# Side-chain changes in a minibinder against a DUF302 domain-containing protein

The target is a DUF302 domain-containing protein.

Target sequence: MTGPDAGAQPGYAIAVTVDRPFAQVLSATRDALAAEGFGVLTEIDMQATLKAKIGADIAPQVILGACRPPLAHAALLAEPSIGLLLPCNVVVRSVAGDRTRVETIDPAIMVSVTDNPDLQAVATEARARLTSALGSLTQSPPTP

Starting binder: NNPFTPEEVARRRRDNQQLLAQIQGQMVMVREAIARKKRRLAAGREGNMGEIARKVKDLEEWLPYLKEMEALTQIAAAALN

Modelled complex:
Amino acid sequence: MTGPDAGAQPGYAIAVTVDRPFAQVLSATRDALAAEGFGVLTEIDMQATLKAKIGADIAPQVILGACRPPLAHAALLAEPSIGLLLPCNVVVRSVAGDRTRVETIDPAIMVSVTDNPDLQAVATEARARLTSALGSLTQSPPTP
Amino acid sequence: NNPFTPEEVARRRRDNQQLLAQIQGQMVMVREAIARKKRRLAAGREGNMGEIARKVKDLEEWLPYLKEMEALTQIAAAALN
């Protein structure tokens, strides 16, 4: 059975899966986003919220609303309706044991959804920065 | 393990409602984009039909994810009442 982290990504997403505990990856994700100039505007602990409110149990999952203001400003100038895709939601979720997945919408989808080529430069830079942030989570493999 | 302050509860409520509105808006945008691209495919007048079809496939894969996230977020939002 192939898990969702087996290397293939859905066409709408950028993702990595790392063999590290959820809390450690969540902290590293915040740092990686900050290093690329994204601030975290919103945070939803989906596990805690659903458990507290309706008693549902899901694996650990946090949604970070990440915003890089110069990119967000440029996107809004090019396409006012793009605000529905902002902030960039970065999901950190436990997938098994000490394995954690970090995923976000591929910013290239901004152009696909709007058919507005003026978003291409913003989408390209956003994608590069998010890919770099997520990639940094895999650049320090554990040494036994 | 302190309970949340009233300010933290209010912030969590705002963040949850903001996410729900965002997801719902995204589903509208995605459905409209799919419809536009399918009309372009049916018209058959563009030289990049394979690329358009691939974008439709990506959007159609994203929509079920958005629907699942909407369902979870609606449950959380209702519970905050």
């Amino acid at each position: 059975m192939t898990g969702p982290d087996a290397g293939a990504q859905p066409g709408y997403a950028i993702a990595v899966t790392v063999d590290r505990p959820f809390a450690q990856v969540l902290s590293a994700t915040r740092d990686a986003l900050a290093a690329e100039g994204f601030g975290v505007l919103t945070e939803i602990d989906m596990q805690a919220t659903l458990k507290a409110k309706i008693g549902a149990d899901i694996a650990p999952q946090v949604i970070l609303g990440a915003c890089r203001p110069p990119l967000a400003h440029a996107a809004l100038l090019a396409e006012p309706s793009i605000g529905l895709l902002l902030p960039c939601n970065v999901v950190v979720r436990s997938v098994a044991g000490d394995r954690t997945r970090v995923e976000t919408i591929d910013p290239a989808i901004m152009v696909s959804v709007t058919d507005n080529p003026d978003l291409q430069a913003v989408a390209t830079e956003a994608r590069a920065r998010l890919t770099s942030a997520l990639g940094s989570l895999t650049q320090s493999p554990p040494t036994p | 393990n302190n309970p949340f302050t009233p300010e933290e509860v209010a912030r969590r409520r705002r963040d949850n409602q903001q996410l729900l509105a965002q997801i719902q808006g995204q589903m509208v945008m995605v459905r409209e984009a799919i419809a536009r691209k399918k009309r372009r495919l049916a018209a058959g007048r563009e030289g990049n039909m394979g690329e358009i079809a691939r974008k439709v496939k990506d959007l159609e894969e994203w929509l079920p994810y958005l629907k699942e996230m909407e369902a979870l977020t609606q449950i959380a939002a209702a519970a905050l009442n």

All structures and binding effects here come from computation rather than measurement.

## Q18R/R40A

Q: With the starting design as the current lead, would the binder bind better or worse after Q18R/R40A?

A: Neither; predicted binding is similar, and the lead stays. Binder position 18 only grazes the target either way. Binder Ala40 gives up a salt bridge to target Asp115, perhaps tolerably because binder Arg36 and Lys37 also pair with that carboxylate.

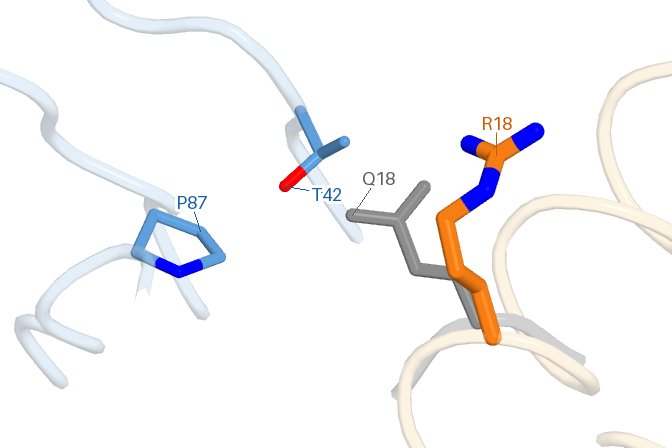
Q18R beside target Thr42 and Pro87, with the old side chain gray, the new one orange and target residues blue. These views use one predicted model apiece and draw its polar contacts as dashes; the text follows the consensus of the predictions, so the two can differ.

## D15E/Y65F

Q: Is D15E/Y65F a good or bad idea for binding?

A: A bad idea; predicted binding drops, so neither change is kept. The longer binder Glu15 shifts from target Thr42 to Ile44 and loses a hydrogen bond to the target's Glu43 backbone. Binder Phe65 only brushes target Tyr12, where tyrosine packs against it. Either loss could matter.

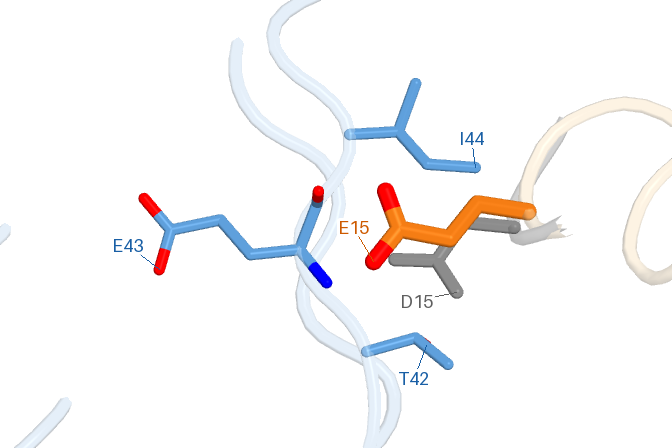
D15E with target Thr42, Glu43 and Ile44.

## Y65R/I75K

Q: Does Y65R/I75K help, hurt or make no difference?

A: It helps predicted binding, and this variant becomes the current lead. Binder Arg65 still lies against target Tyr12 and adds a salt bridge to target Glu103, which may outweigh repulsion from the target's nearby Arg93. Binder Lys75 preserves the contacts with target Leu50 and Ile54, plausibly through its hydrocarbon stem. Neither change can be credited alone.

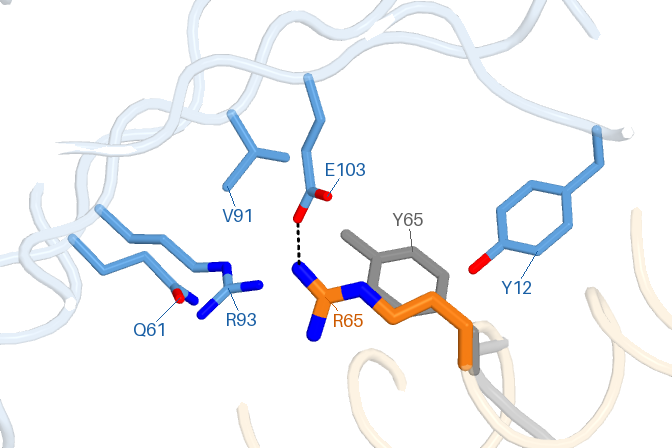
Y65R with target Tyr12, Arg93 and Glu103.

## L19S/A76T

Q: Does L19S/A76T reduce the binder's affinity?

A: No, computed affinity seems steady, and the lead is unchanged. In the binder's first helix, the smaller Ser19 still reaches target Ile44. In its second, Thr76 packs against target Ile44 and Thr49, whereas alanine makes only glancing contact. One change may offset the other.

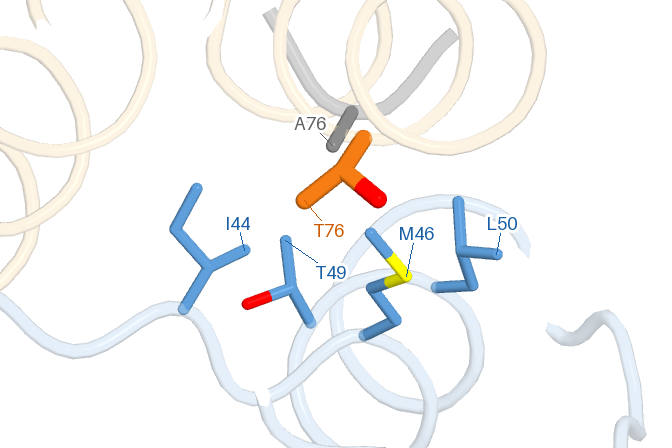
A76T with target Ile44, Met46, Thr49 and Leu50.

## D15E/L19I

Q: Is D15E/L19I positive, negative or null for affinity?

A: Negative, by prediction, so the variant is dropped. Binder Glu15 moves from target Ile44 to Thr42, while binder Ile19 touches both. Binder Arg12 and Gln22 lose hydrogen bonds to target Thr49 and Leu84, respectively. D15E now appears in two poorer variants, which casts suspicion on it without isolating it.

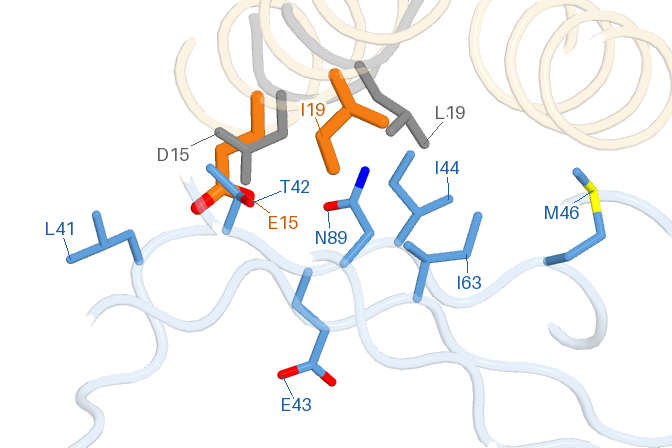
L19I and D15E with target residues including Thr42, Glu43, Ile44 and Ile63.

## Q22W/Q26F

Q: Would binding be better or worse after Q22W/Q26F?

A: Worse, as modelled, and the lead stands. Binder Gln22 hydrogen-bonds to target Asn89 and the backbone of target Leu84, Leu86 and Pro87; binder Gln26 also bonds to that Leu84 backbone. The aromatic rings add hydrophobic packing, and Trp22 bonds to the target backbone at Leu85 and Pro87, but most of the original network disappears. Amides, which both donate and accept hydrogen bonds, seem better suited here.

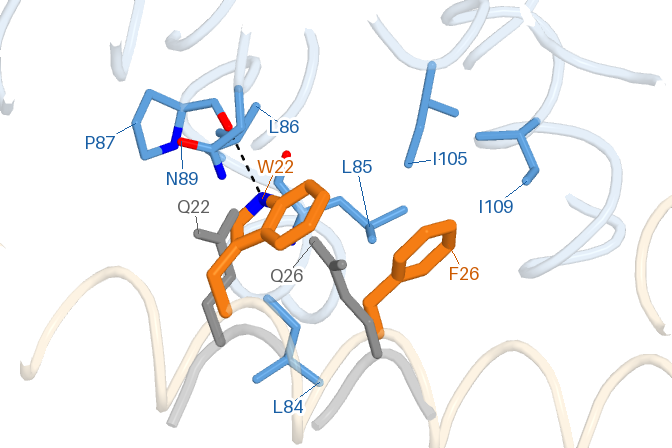
Q22W and Q26F with target Leu84 through Pro87, Asn89, Ile105 and Ile109.

## K37Q/E61R

Q: K37Q/E61R: good idea or bad idea?

A: Bad idea; computed binding falls, and the pair is set aside. Binder Gln37 trades a salt bridge with target Asp115 for a hydrogen bond and lets go of target Ser112. Binder Arg61 keeps target Tyr12 and adds target Pro10. The lost charge pair or the charge reversal could be responsible.

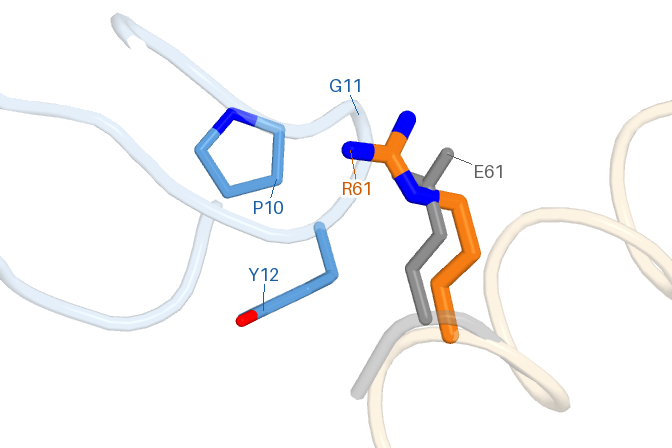
E61R with target Pro10, Gly11 and Tyr12.

## V9T/E61D

Q: How does V9T/E61D rate: helpful, harmful or neutral?

A: Helpful for predicted binding, making this the current lead. Binder position 9 has no lasting target contact before or after, and binder Asp61 rests on target Tyr12 as glutamate does. Binder Leu80 gains contact with target Lys53, but the contacts do not clearly explain the improvement.

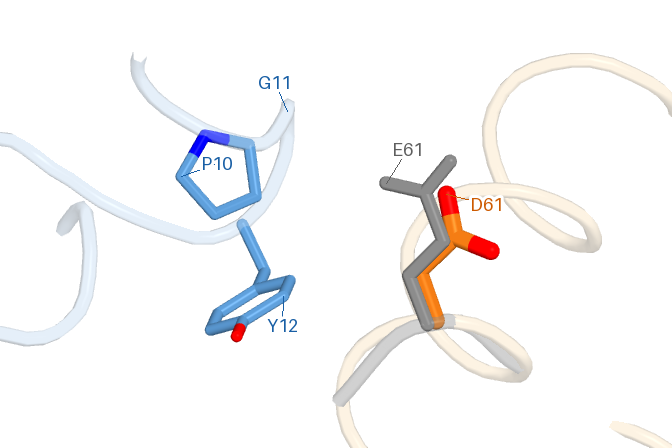
E61D with target Pro10, Gly11 and Tyr12.

## Q22L/W62I

Q: Does Q22L/W62I reduce affinity for the target?

A: Yes, predicted affinity falls sharply, so the lead stays. The side chain of binder Leu22 touches target Leu85 and Leu86 but cannot make glutamine's hydrogen bonds. Binder Trp62 spans target Tyr12, Ile105 and Ile109, whereas the smaller Ile62 reaches only target Gly11 and Tyr12. The variant probably weakens a polar anchor and a hydrophobic one together.

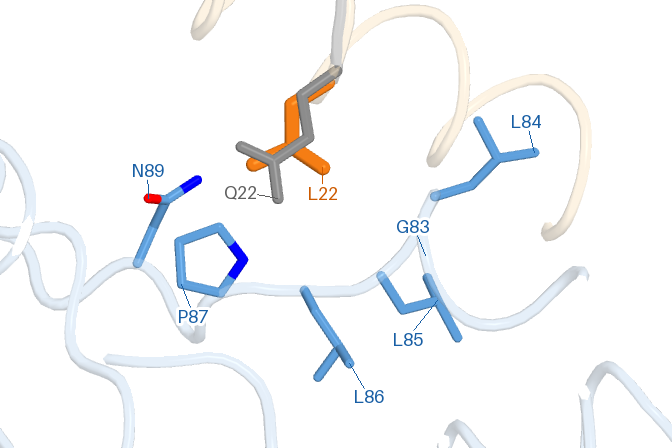
Q22L with target Gly83 through Pro87 and Asn89.

## A33R/L80E

Q: Is the effect of A33R/L80E on affinity positive, negative or null?

A: Negative in the prediction; neither change is carried forward. Binder Arg33 keeps alanine's contact with target Val113 and adds hydrogen bonds to the target backbone there and at Thr114. Binder Glu80, however, loses leucine's packing against target Thr49 and Lys53, and binder Pro3 and Phe4 leave target Ala52. Those losses may outweigh the new bonds.

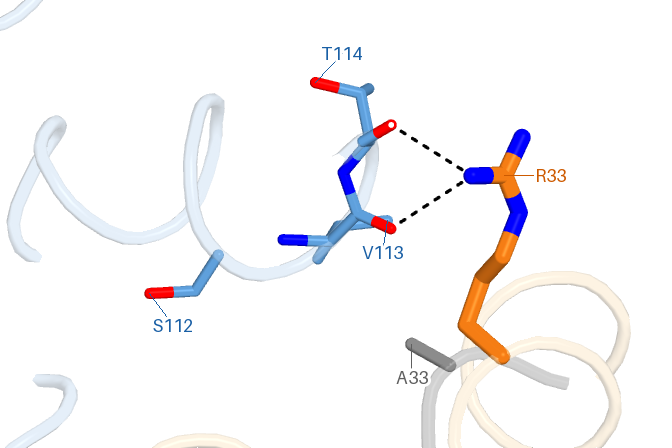
A33R with target Ser112, Val113 and Thr114.

## N2D/K55Q

Q: Would the binder bind better or worse after N2D/K55Q?

A: Better, by prediction, and this variant takes over as the current lead. In the binder's opening loop, Asp2 forms a salt bridge with target Lys53, which neutral asparagine only skims. Binder Gln55 settles against target Ser112, which lysine hardly reaches. Either or both may contribute.

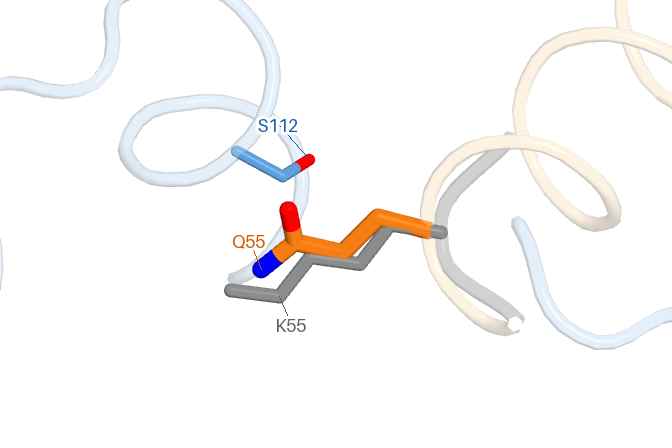
K55Q with target Ser112.

## F4W/R11E

Q: Is F4W/R11E a good or bad idea for binding?

A: Neither, really; modelled binding holds steady, as does the lead. Binder Trp4 covers the same target residues as phenylalanine: Ala48, Thr49, Ala52 and Lys53. Either ring seems sufficient. Binder Glu11 gives up only a faint contact with target Glu43.

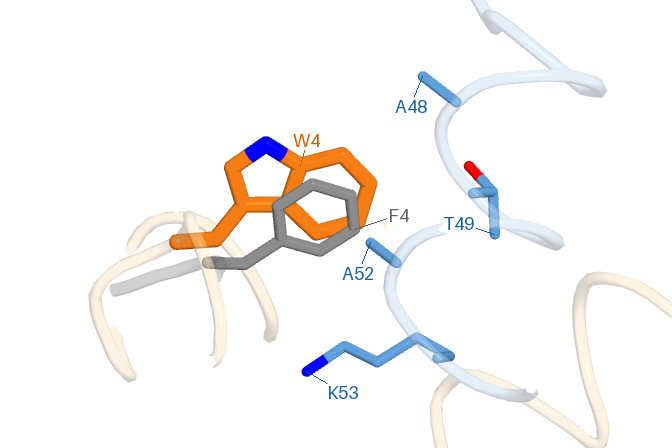
F4W with target Ala48, Thr49, Ala52 and Lys53.

## A33D/A79D

Q: Does A33D/A79D help, hurt or leave binding alone?

A: It hurts predicted binding greatly and is discarded. In the current lead, binder Ala33 sits against target Val113 and binder Ala79 against target Lys53. The variant cannot be placed reliably on the target, so its contacts are unknown. One possible cost is stripping water from carboxylates at these close contacts.

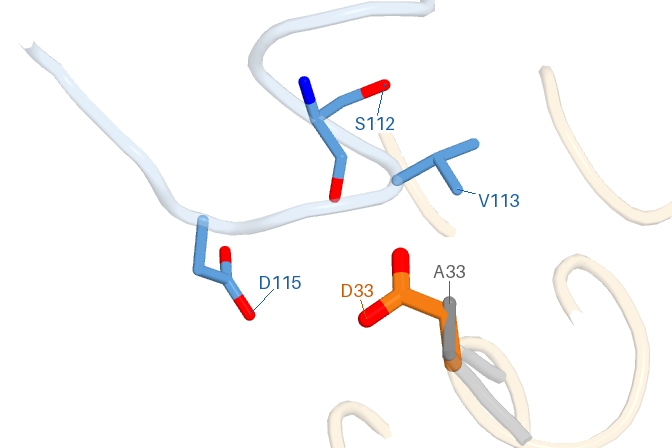
A33D laid onto the earlier design's pose, with target Ser112, Val113 and Asp115.

## Q22Y/L72F

Q: Does Q22Y/L72F lower the binder's affinity?

A: Yes, computed affinity drops steeply, and the lead remains. Binder Tyr22 leans on target Pro87 with none of glutamine's hydrogen bonds. Binder Phe72 keeps target Met46 and adds target Gln61 and Ile63. Extra packing apparently fails to replace the polar network, though the larger Phe72 may carry its own cost.

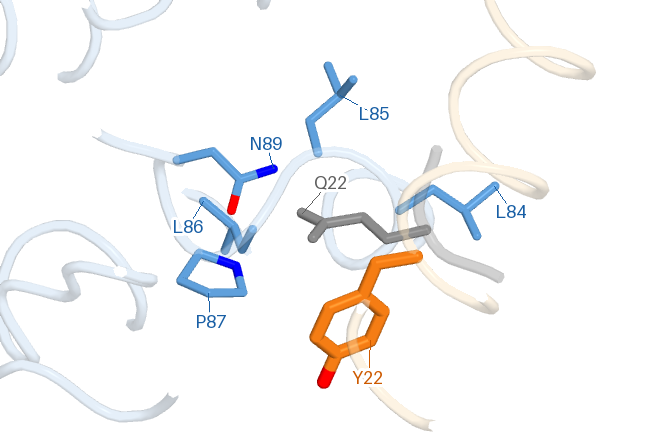
Q22Y with target Leu84 through Pro87 and Asn89.

## W62V/A79L

Q: Does W62V/A79L rate as positive, negative or null for affinity?

A: Negative, as computed, so it is not kept. Binder Val62 touches target Gly11, Tyr12 and Ile109 but misses target Ile105, and binder Asp61 and Arg65 slip off Tyr12. Binder Leu79 adds target Ile54. As with W62I, a small branched side chain may be a poor substitute for the broad indole ring.

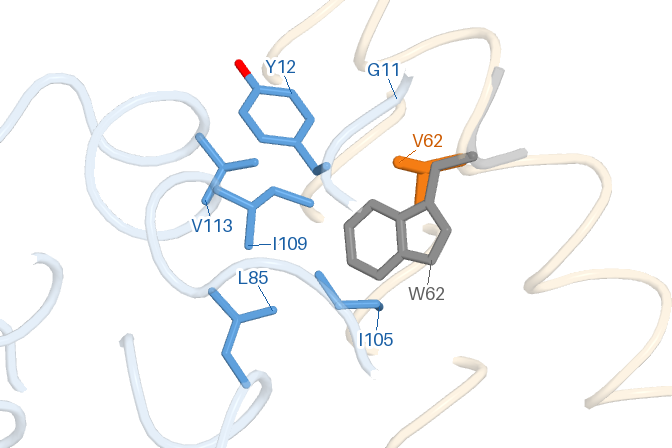
W62V with target residues including Gly11, Tyr12, Ile105 and Ile109.

## L19A/K75F

Q: Would the binder bind better or worse after L19A/K75F?

A: Worse, the prediction suggests, leaving the lead in place. Binder Leu19 packs against target Ile44 and Ile63, while alanine scarcely reaches Ile44. Binder Phe75 meets target Leu50 and Ile54 just as lysine does. Lost bulk at position 19 may matter, but serine is tolerated there alongside A76T, so the cause is uncertain.

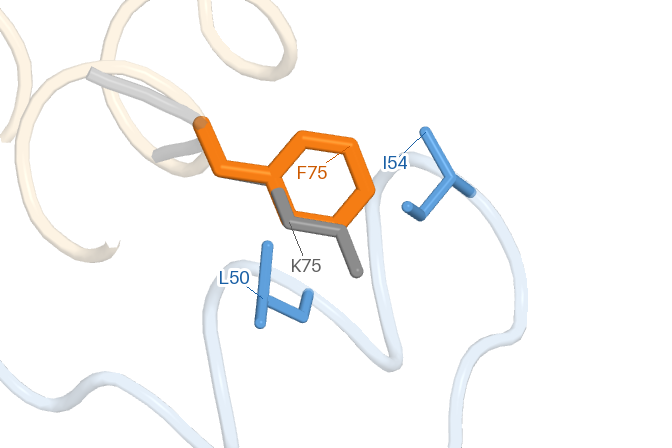
K75F with target Leu50 and Ile54.

## F4I/Q26L

Q: F4I/Q26L: good or bad for binding?

A: Very bad; predicted binding drops a long way, and the variant is rejected. Binder Ile4 loses the ring's hold on the target helix from Ala48 to Lys53, and binder Asp2 loses its salt bridge. Binder Leu26 keeps target Leu85 but cannot hydrogen-bond to the target's Leu84 backbone. Two separate patches appear to loosen at once.

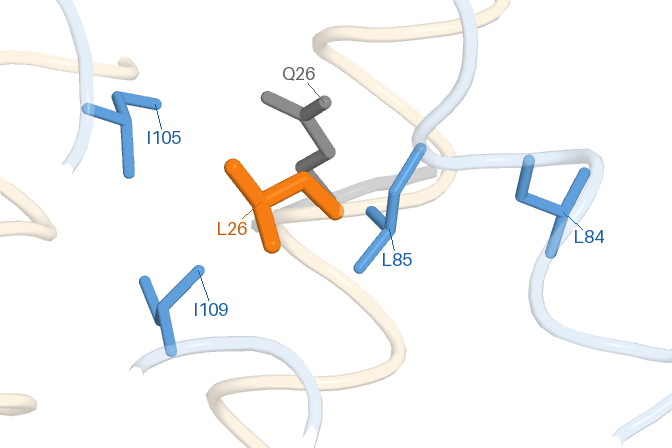
Q26L with target Leu84, Leu85, Ile105 and Ile109.

## R36K/L59M

Q: Is R36K/L59M helpful, harmful or neutral?

A: Neutral for predicted binding, so the lead is retained. Binder Lys36 loses arginine's salt bridge to target Asp115 and its hydrogen bond to the target's Val113 backbone. Binder Met59 packs against that valine, which leucine only grazes. This may compensate, or binder Lys37 and Arg40 may supply enough charge.

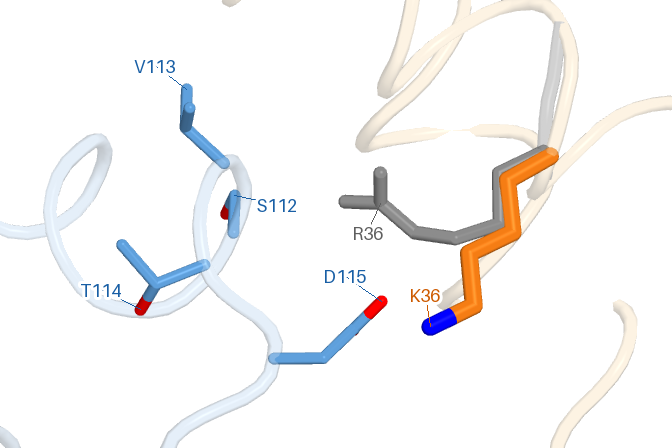
R36K with target Ser112 through Asp115.

## T9W/Q22R

Q: Does T9W/Q22R reduce affinity?

A: Yes, affinity is expected to decrease, and the changes are not adopted. Binder Arg22 retains a hydrogen bond to the target's Leu86 backbone but loses those to target Leu84, Pro87 and Asn89. Binder Trp9 gains packing against target Thr49, Ala52 and Lys53, while binder Phe4 and Asp2 lose contacts there, suggesting competition for one surface.

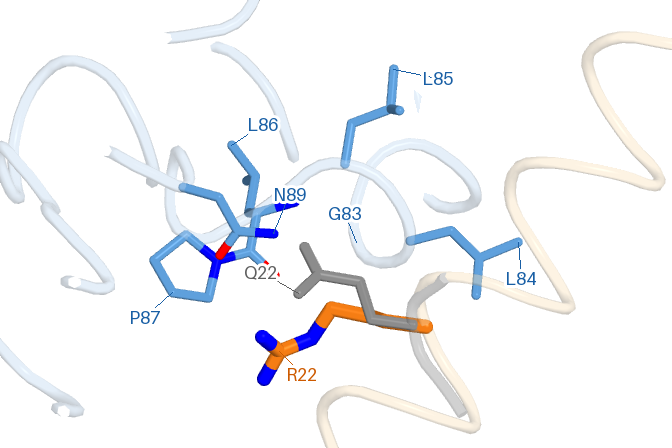
Q22R with target Gly83 through Pro87 and Asn89.

## The design carrying N2D/V9T/K55Q/E61D/Y65R/I75K

The best design overall combines Y65R/I75K, V9T/E61D and N2D/K55Q. It is predicted to bind far better than the start, with a confidently modelled interface.

Final binder: NDPFTPEETARRRRDNQQLLAQIQGQMVMVREAIARKKRRLAAGREGNMGEIARQVKDLEDWLPRLKEMEALTQKAAAALN

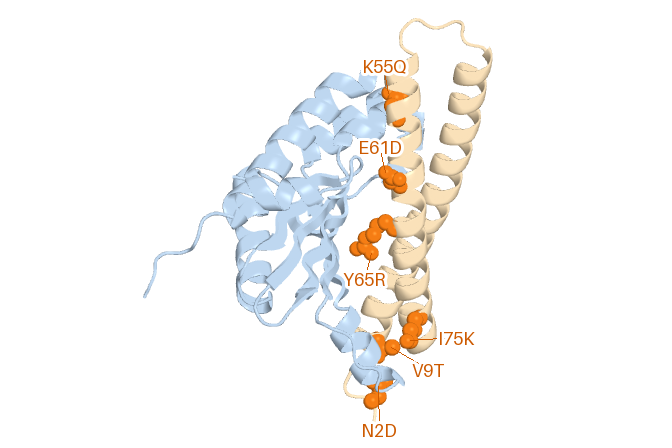
The whole final complex, with the target pale blue, the binder pale orange and side chains that differ from the start as orange spheres.

## What this target wants from a binder

Because the changes come in pairs, preferences at single positions are inferences. The predictions favor glutamine at binder positions 22 and 26, where amides bond to the target backbone around Leu84 to Pro87. Every variant replacing Gln22 fares worse. The predictions also favor two aromatic contacts: binder Trp62 across target Tyr12, Ile105 and Ile109, and phenylalanine or tryptophan at binder position 4 against the target helix around Ala52.

Around these, the predictions favor complementary charges: binder Asp2 by target Lys53, binder Arg65 by target Glu103, and a basic cluster including binder Lys37 by target Asp115. Within that cluster, the salt bridge from either Arg36 or Arg40 seems dispensable. The favored binder also keeps Asp15, leucine packing at 19 and 80, and alanine at 33 and 79, alongside Thr9, Gln55, Asp61 and Lys75.

The predictions argue against trading the glutamines' hydrogen bonds for hydrophobic bulk, replacing the aromatic anchors with small branched side chains, or placing acids at binder packing positions 33, 79 and 80.